Mutating a nanobody against a RecA-dependent nuclease

The target is the recombination enhancement RecA-dependent nuclease, or possibly one domain of it. The site lies mainly on its helices and adjoining loops, and the binder is a nanobody (VHH) of 115 residues.

Target sequence: MRKDEKEHIEKVVSLGCIVCSGWGIQDSPAEAHHIGNGTMGKKASNFEVIPLCPAHHRLGGYGVAVHAGRKAFESAYGTERELLEIVLEKINE

Starting nanobody: QLQLVESGGGLVQAGGSMRLSCAASRNIYSMVVGWHRQAPGKQRELVAKIFVRGTAYADSVKGRFTISRDNTKNTVYLQMNSLKVEDTAVYYCAARPIGESDYYWGQGTQVTVSS

Folding the sequences together gives this model.
Amino acid sequence: MRKDEKEHIEKVVSLGCIVCSGWGIQDSPAEAHHIGNGTMGKKASNFEVIPLCPAHHRLGGYGVAVHAGRKAFESAYGTERELLEIVLEKINE
Amino acid sequence: QLQLVESGGGLVQAGGSMRLSCAASRNIYSMVVGWHRQAPGKQRELVAKIFVRGTAYADSVKGRFTISRDNTKNTVYLQMNSLKVEDTAVYYCAARPIGESDYYWGQGTQVTVSS
């Protein structure tokens, strides 16, 4: 991973979980979630990441974790692209 | 600096409808925006909030109130239907930018529901 990509991911993760921040809990520790592009064999961009806590990333059930069902997650909280737009706007302030 | 200005309040008969507006001085797309209300002698309570596409409501207003927003006008709305006398309160718009812990508040608009 290039230095600029690592620095970008660190900035994103430092925001805390974007879903928690919107819906109840400030400063919830986050992991980087690479948004999907659907292309097999193509690397996900390290600049297209959103910060999600373990529950909203992987461990929550259907309708909570993006990995448990992307469409349900997006219906509840916003599309991956909408959330990415907010993240990028915030870190480029 | 974020300024919020509520409008649309007034007097309405029970069973009626009213729409409140909250105009923001800048883009609010990346913010949690909500409506709170305070009746005389009571604590201020959350009524509804919106972030991106998601909404949440107090149990007392579910099915009767709808929060929505228009990002091109930097405005959030509260559509209030089937109003009850107990909905009488000053309604406040509040917004919190993502990454910040403090809310910005409007000055409030009075809603009075008469029987």

Every structure and outcome here is computed, and none comes from an experiment. Residues are numbered sequentially along each chain, not by an antibody scheme. Each candidate is made from, and compared with, the best design so far, called the working design.

1. The binder's Tyr29, in CDR1, rests against target Ile86. Would p.Tyr29Asn hurt how the nanobody sticks?

Prediction: Yes, it is expected to hurt badly. No reliable bound arrangement emerges, so there are no new contacts to inspect. Asparagine is probably too short and polar to cover the isoleucine as the ring does. Tyr29 stays.

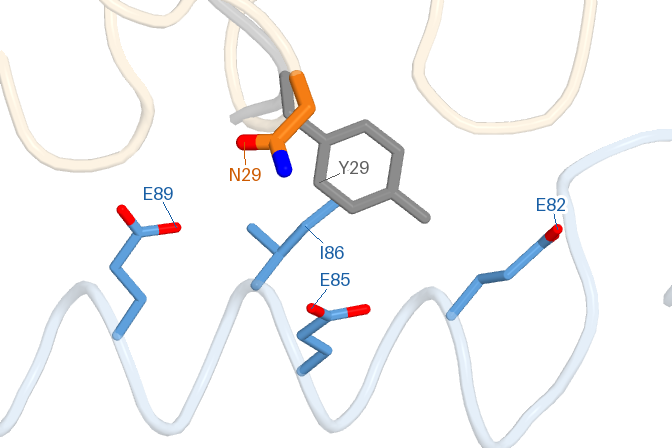
Mutation p.Tyr29Asn overlaid on the earlier pose, with the old side chain gray, the new one orange and target residues, including Ile86, blue. These views use one predicted model apiece and draw its polar contacts as dashes; the discussion ignores those that don't recur across predictions.

2. The binder's Arg53, in CDR2, lies against target Gly78 and Glu82, forming a salt bridge with the latter. Does p.Arg53Ile help or hurt?

Prediction: It hurts severely, and the nanobody cannot be placed with confidence. The missing charge need not be the cause: isoleucine branches close to the backbone and may fit this loop poorly. The mutation is dropped.

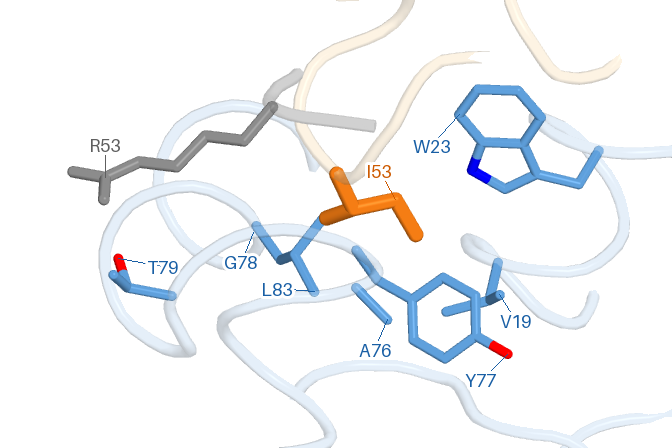
Mutation p.Arg53Ile overlaid on the earlier pose, near target Ala76, Tyr77 and Gly78.

3. The binder's Val52, also in CDR2, touches target Gly78 and Glu82. What verdict describes the binding consequence of p.Val52Glu?

Prediction: Decline. The drop is large, and no trustworthy complex forms. A likely reason is that a negative charge replaces a nonpolar group right beside the target's negative Glu82. The working design is unchanged.

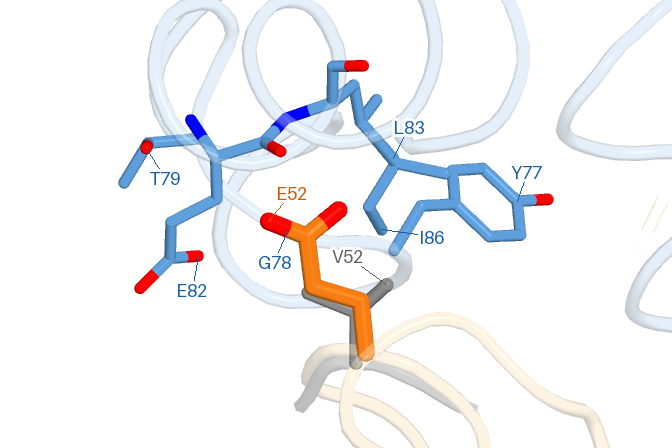
Mutation p.Val52Glu overlaid on the earlier pose, near target Gly78, Glu82 and Leu83.

4. The binder's Gly54, in CDR2, only grazes target Trp23 and Ala76. Imagine a version differing only by p.Gly54Met. How would its affinity compare?

Prediction: Higher modelled affinity. Met54 settles against target Gly22, Trp23 and Tyr77, probably filling nonpolar space that glycine leaves empty. Nearby, binder Arg53 shifts its packing from target Glu82 to Tyr77, and binder Phe51 loses target Trp23. The gain comes despite binder Glu100 now lying near the like-charged target Glu93. This becomes the working design.

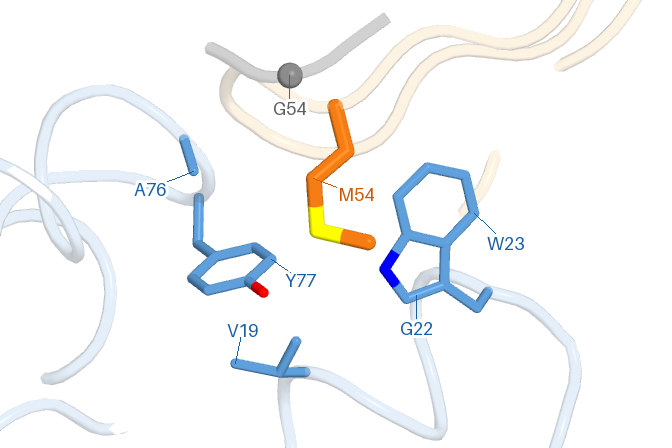
Mutation p.Gly54Met with target Gly22, Trp23 and Tyr77.

5. Binder Arg53 now lies against target Tyr77 and Gly78, hydrogen-bonds to the Glu74 backbone and pairs with Glu82. Does p.Arg53Lys impair binding?

Prediction: No, computed binding is left about intact. Lysine keeps only the contact with target Gly78, which suggests that arginine's polar bonds add little net benefit here. With no clear gain, Arg53 stays.

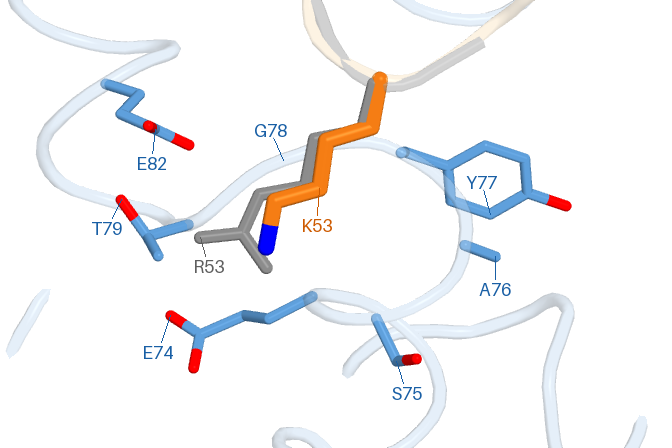
Mutation p.Arg53Lys with target Glu74, Tyr77, Gly78 and Glu82.

6. In CDR2, binder Phe51 touches target Ile18, Gly22 and Ile86, while binder Met54 touches target Gly22, Trp23 and Tyr77. Would you expect p.Phe51Tyr with p.Met54Ile to loosen the hold?

Prediction: Yes, the modelled hold loosens greatly. Tyr51 keeps target Gly22 and Ile86 but trades packing against Ile18 for a hydrogen bond to its backbone. Ile54 keeps both target rings but loses Gly22, and binder Lys49 loses its hydrogen bond to the target's Trp23 backbone. Burying a hydroxyl, introducing a branched side chain or both could be responsible. Neither mutation is kept.

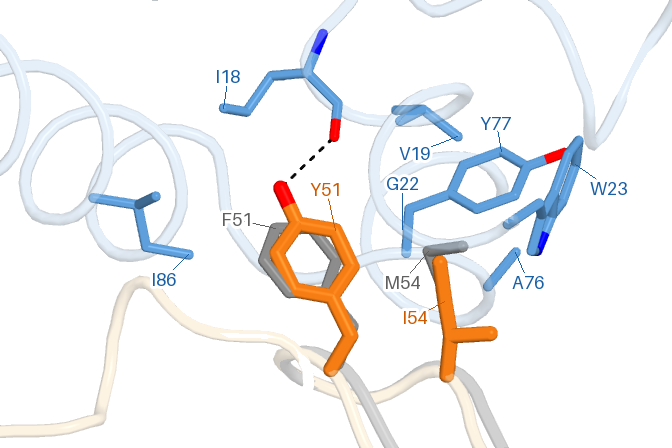
Mutations p.Phe51Tyr and p.Met54Ile with target Ile18, Gly22, Trp23, Tyr77 and Ile86.

7. Binder Phe51 sits against target Ile18, Gly22 and Ile86, and binder Pro97, in CDR3, just brushes target Lys90. Would p.Phe51Thr with p.Pro97Asn hurt binding?

Prediction: Yes, the pair should hurt a great deal, and no dependable complex is found. Losing the aromatic ring or the proline's rigidity could explain it, but this candidate cannot separate the two. Both mutations are discarded.

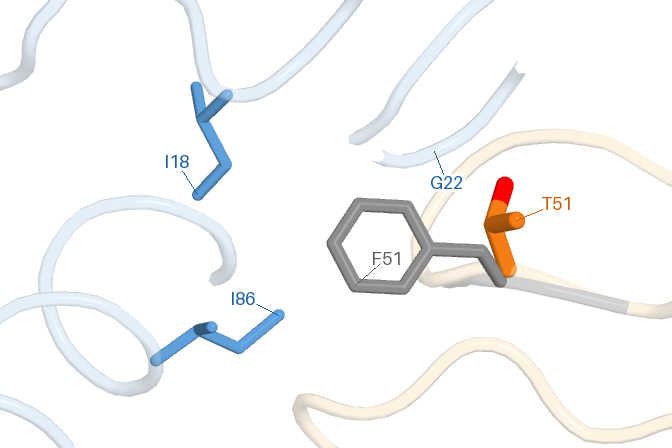
Mutation p.Phe51Thr overlaid on the earlier pose, near target Ile18, Gly22 and Ile86.

8. In CDR2, binder Val52 now touches target Glu82, and binder Thr55 hardly reaches target Trp23. Does p.Val52Leu with p.Thr55Ile help or hurt?

Prediction: It helps. Leu52 spreads across target Gly78, Glu82, Leu83 and Ile86, while Ile55 remains at the fringe of target Trp23. Leucine's longer nonpolar reach is a plausible explanation, though neither mutation is tested alone. Both enter the working design.

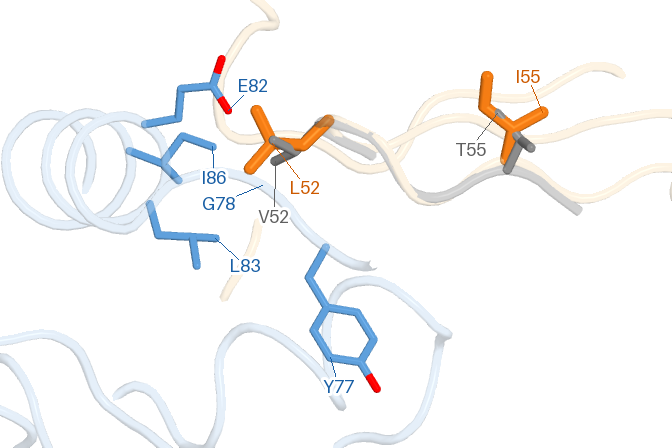
Mutations p.Val52Leu and p.Thr55Ile with target Gly78, Glu82, Leu83 and Ile86.

9. The binder's Tyr29 still leans on target Ile86. What does p.Tyr29Arg mean for binding?

Prediction: Improvement. Arg29 retains that contact and adds salt bridges to target Glu85 and Glu89. Its long stem apparently provides the cover that asparagine could not, while its positive tip suits the acidic side of the helix. It is carried forward.

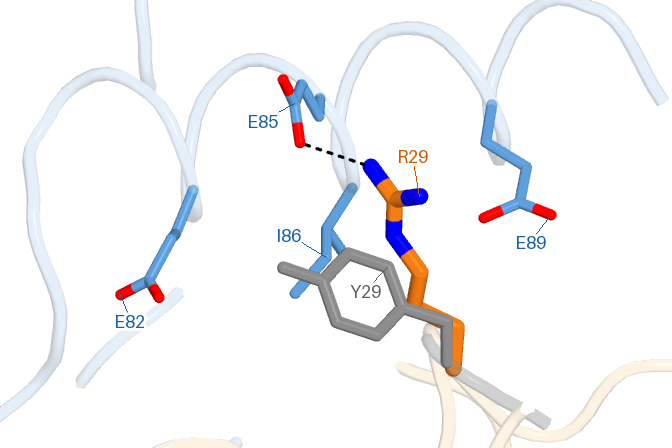
Mutation p.Tyr29Arg with target Glu85, Ile86 and Glu89.

10. Binder Phe51 continues to meet target Ile18, Gly22 and Ile86. If p.Phe51Thr is the only difference from the working design, how does affinity compare?

Prediction: Far lower expected affinity, with no convincing placement on the target. This mutation is therefore damaging even without its partner from candidate 7. Threonine is probably too small and polar to span the two target isoleucines. Phe51 stays.

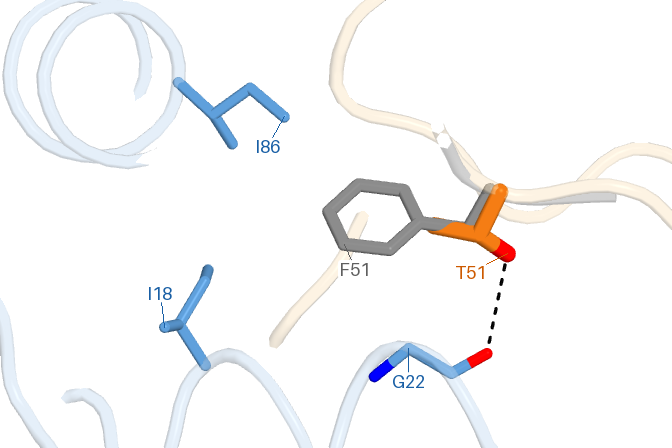
Mutation p.Phe51Thr with target Ile18, Gly22 and Ile86.

11. The binder's Ile98, in CDR3, contacts target Ile18 and Ser21. Does p.Ile98Tyr impair binding?

Prediction: No, modelled binding is about the same. Tyrosine keeps both contacts, adds target Leu15 and Ile86, and hydrogen-bonds to the Gly16 backbone. Binder Ser30 also gains target Ile86. However, binder Val32 loses target Gly22, and binder Phe51 exchanges target Ile18 and Ile86 for Trp23. The new ring seems to gain ground at its neighbors' expense, and it is not adopted.

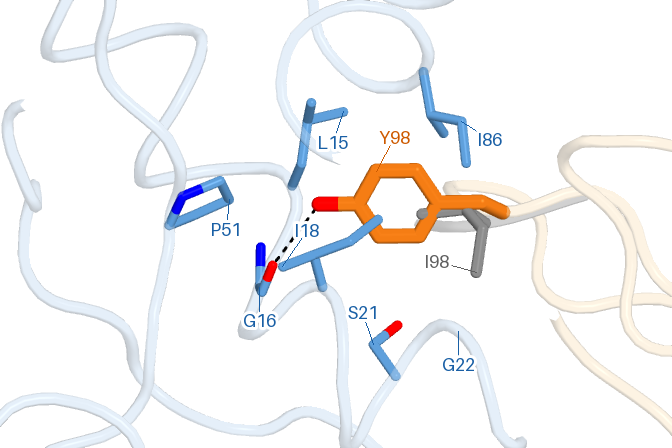
Mutation p.Ile98Tyr with target Leu15, Gly16, Ile18, Ser21 and Ile86.

12. The binder's Gly99, in CDR3, hydrogen-bonds through its backbone to target Ser21. Would you expect p.Gly99Phe to loosen the hold?

Prediction: No, the computed hold tightens. Phe99 preserves the bond and lays its ring against target Leu15, Ile18, Pro51 and Lys90, probably burying an underused nonpolar patch. Elsewhere, binder Ser30 gains target Ile86, and binder Arg53 gains contact with target Ser75 and a backbone-to-backbone hydrogen bond with Tyr77. This is the new working design.

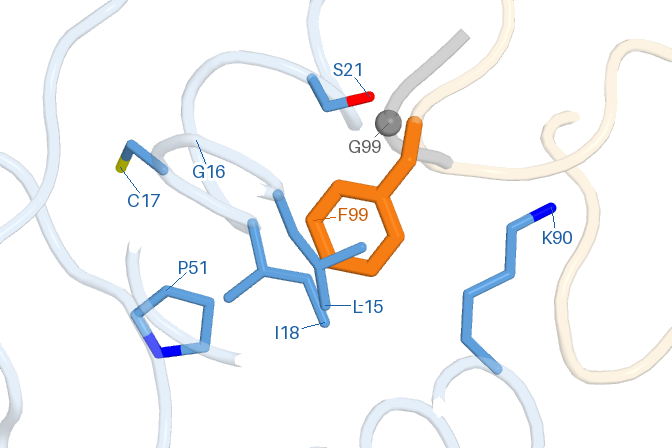
Mutation p.Gly99Phe with target Leu15, Ile18, Ser21, Pro51 and Lys90.

13. Binder Arg53 runs along target Ser75, Tyr77 and Gly78, bonds to the Glu74 and Tyr77 backbones, and pairs with Glu82. Would p.Arg53Gln hurt how the nanobody sticks?

Prediction: No, likely no real effect. Glutamine gives up the salt bridge and the bond to target Glu74 but keeps the rest. As with lysine, those two interactions appear dispensable. The working design retains arginine.

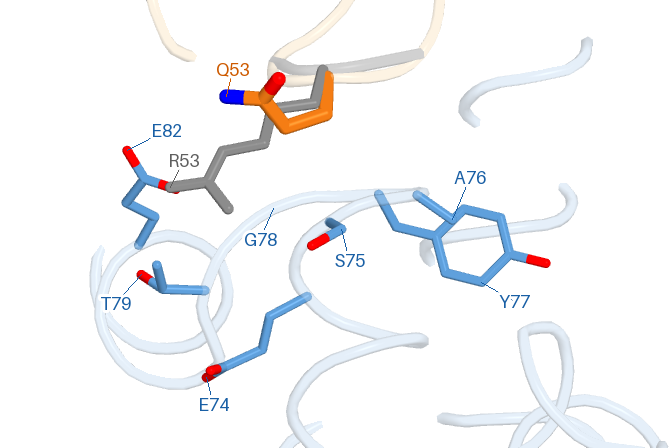
Mutation p.Arg53Gln with target Glu74, Ser75, Tyr77, Gly78 and Glu82.

14. The binder's Pro97 now has no consistent contact with the target. Does p.Pro97Lys help or hurt?

Prediction: Neither. Lysine only skims target Glu93 and forms no salt bridge, so it is presumably too peripheral for the opposite charges to matter. Pro97 stays, although its rigidity does not seem essential.

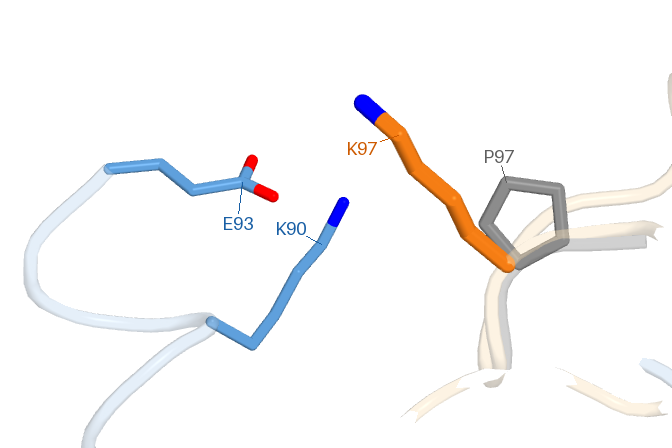
Mutation p.Pro97Lys with target Lys90 and Glu93.

15. The binder's Phe51 spans target Ile18, Gly22 and Ile86. Which verdict sums up the effect of p.Phe51Gln on binding?

Prediction: Decline. It is a steep one, with glutamine making only glancing contact with target Gly22, Tyr77 and Ile86. Binder Ile98 takes over from Arg29 against target Ile86, and binder Arg53 loses its backbone bond to target Tyr77. A flexible amide seems a poor substitute for the ring on this nonpolar surface, and it is rejected.

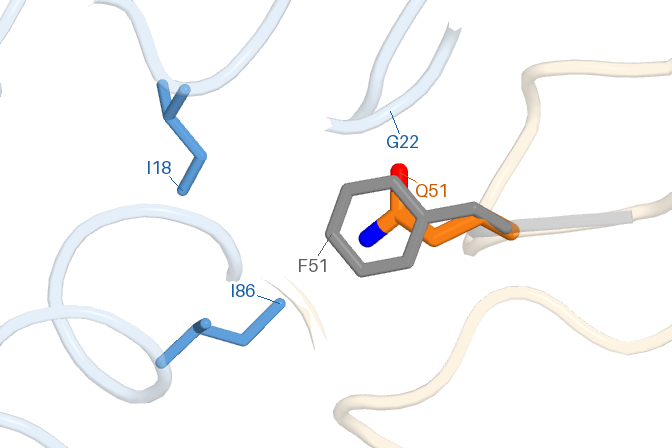
Mutation p.Phe51Gln with target Ile18, Gly22 and Ile86.

16. Binder Phe99 covers target Leu15, Ile18, Pro51 and Lys90, and its backbone bonds to target Ser21. Picture the working design with only p.Phe99Met added. How would affinity compare?

Prediction: Comparable computed affinity. Methionine keeps all of these except target Pro51. Binder Ile98 gains a hydrogen bond from its backbone to target Lys90, while binder Arg29 slips off target Ile86. Nonpolar bulk may matter more here than aromaticity. Phe99 remains.

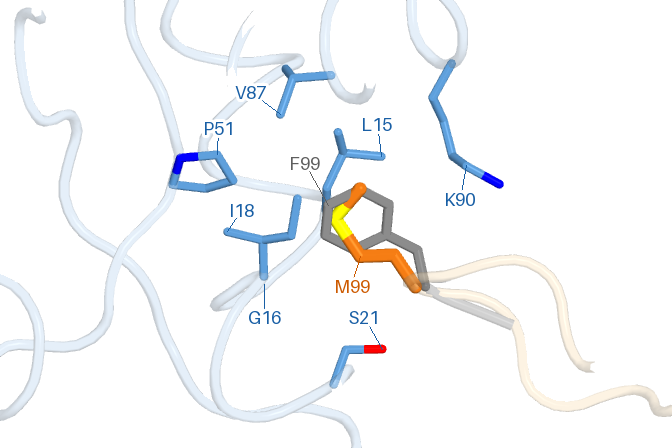
Mutation p.Phe99Met with target Leu15, Ile18, Pro51 and Lys90.

17. Binder Leu52 touches target Gly78, Glu82, Leu83 and Ile86, while binder Arg96, in CDR3, hydrogen-bonds to the backbone and side chain of target Ser21. Does p.Leu52Tyr with p.Arg96Asn impair binding?

Prediction: Yes, modelled binding is impaired. Tyr52 keeps only target Glu82 and Ile86, and Asn96 leaves target Ser21, scarcely reaching Gln26. Binder Arg29 and Ser30 lose target Ile86, and binder Phe51 loses target Ile18. New contacts, including a hydrogen bond from binder Ser30 to target Glu89, do not compensate. Tyrosine may be too bulky, asparagine too short, or both. Neither is kept.

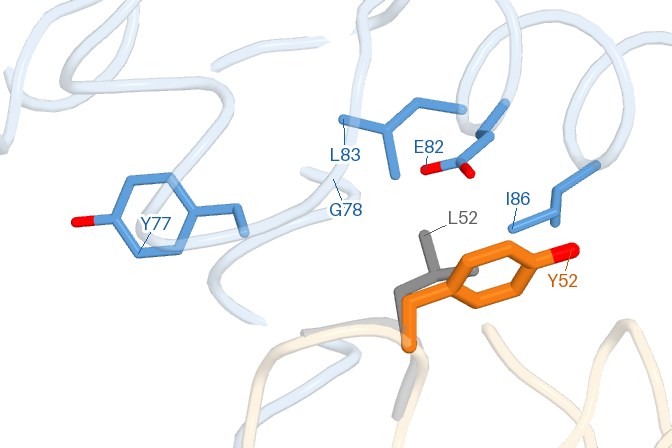
Mutation p.Leu52Tyr with target Gly78, Glu82, Leu83 and Ile86.

18. Binder Met54 nestles among target Val19, Gly22, Trp23 and Tyr77, while binder Ile55 only brushes target Trp23. Would you expect p.Met54Phe with p.Ile55Met to loosen the hold?

Prediction: Yes, it is expected to loosen. Both new residues meet the same partners as before, so their contacts do not explain the result. Binder Phe51 does lose target Ile18, perhaps through crowding, but neither mutation can be singled out. The pair is dropped.

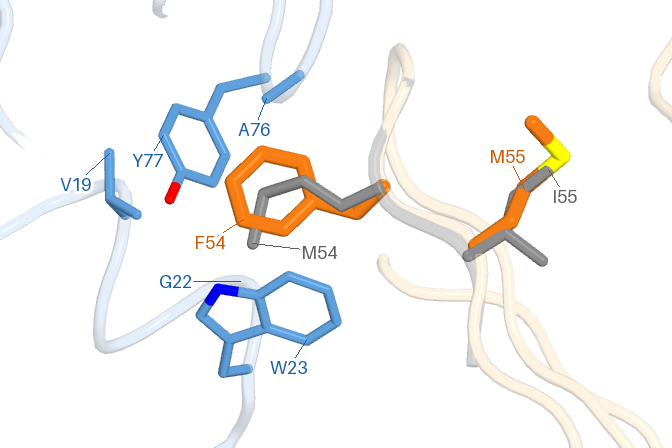
Mutations p.Met54Phe and p.Ile55Met with target Val19, Gly22, Trp23 and Tyr77.

19. Binder Arg53 still lies along target Ser75, Tyr77 and Gly78, bonded to the Glu74 and Tyr77 backbones and paired with Glu82. Would p.Arg53Tyr hurt binding?

Prediction: No, it should make little difference. Tyrosine keeps the packing and the backbone bond with target Tyr77, lies against Glu74 and Glu82, and replaces the salt bridge with a hydrogen bond. Fit along this stretch again seems to matter more than charge. The working design stands.

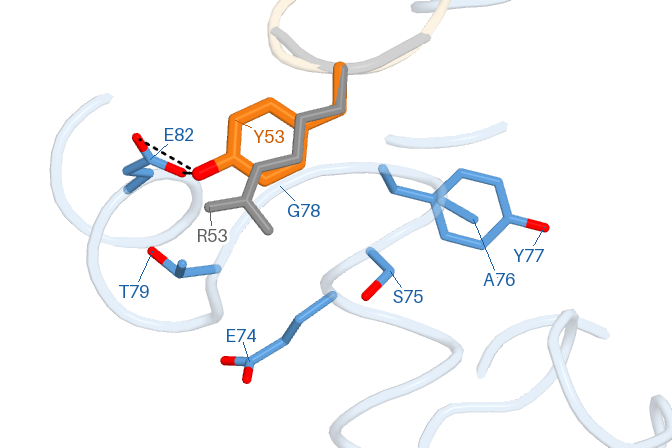
Mutation p.Arg53Tyr with target Glu74, Ser75, Tyr77, Gly78 and Glu82.

The best design overall is candidate 12, carrying p.Tyr29Arg, p.Val52Leu, p.Gly54Met, p.Thr55Ile and p.Gly99Phe. It is predicted to be far better than the starting nanobody, and its interface is modelled with confidence.

Final nanobody: QLQLVESGGGLVQAGGSMRLSCAASRNIRSMVVGWHRQAPGKQRELVAKIFLRMIAYADSVKGRFTISRDNTKNTVYLQMNSLKVEDTAVYYCAARPIFESDYYWGQGTQVTVSS

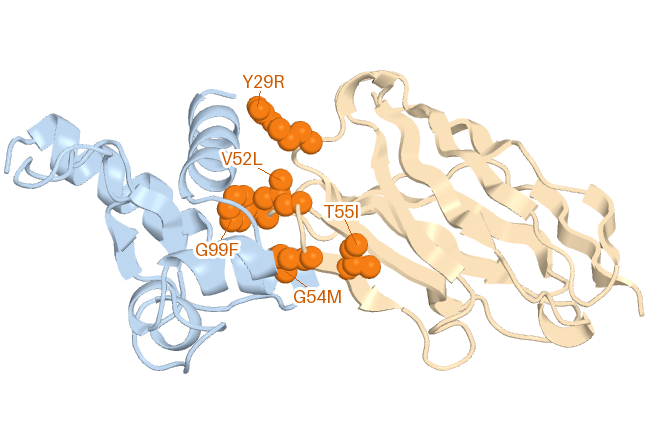
The whole final complex, with the target pale blue, the binder pale orange and side chains that differ from the start as orange spheres.

Against this target, the predictions favor nonpolar coverage of the helices, with complementary charge alongside. Binder position 51 does best with phenylalanine across target Ile18, Gly22 and Ile86. Methionine suits binder position 54, beside target Trp23 and Tyr77, and phenylalanine or methionine suits position 99, over target Leu15 and Ile18. Leucine at binder position 52 is favored in combination with isoleucine at 55. Arginine at binder position 29 matches target Glu85 and Glu89.

Other binder positions allow more freedom. In designs carrying Met54, position 53 accepts arginine, lysine, glutamine or tyrosine, while lysine at 97 and tyrosine at 98 are tolerated without benefit. Extra contacts alone do not guarantee a gain.

The predictions argue against binder threonine or glutamine at 51, asparagine at 29, glutamate at 52 and, at least in the starting design, isoleucine at 53. They also disfavor Tyr51 with Ile54, Tyr52 with Asn96, and Phe54 with Met55, each judged only as a pair. The cautious course is to preserve the binder's CDR2 packing and keep its Arg96 bonded to target Ser21.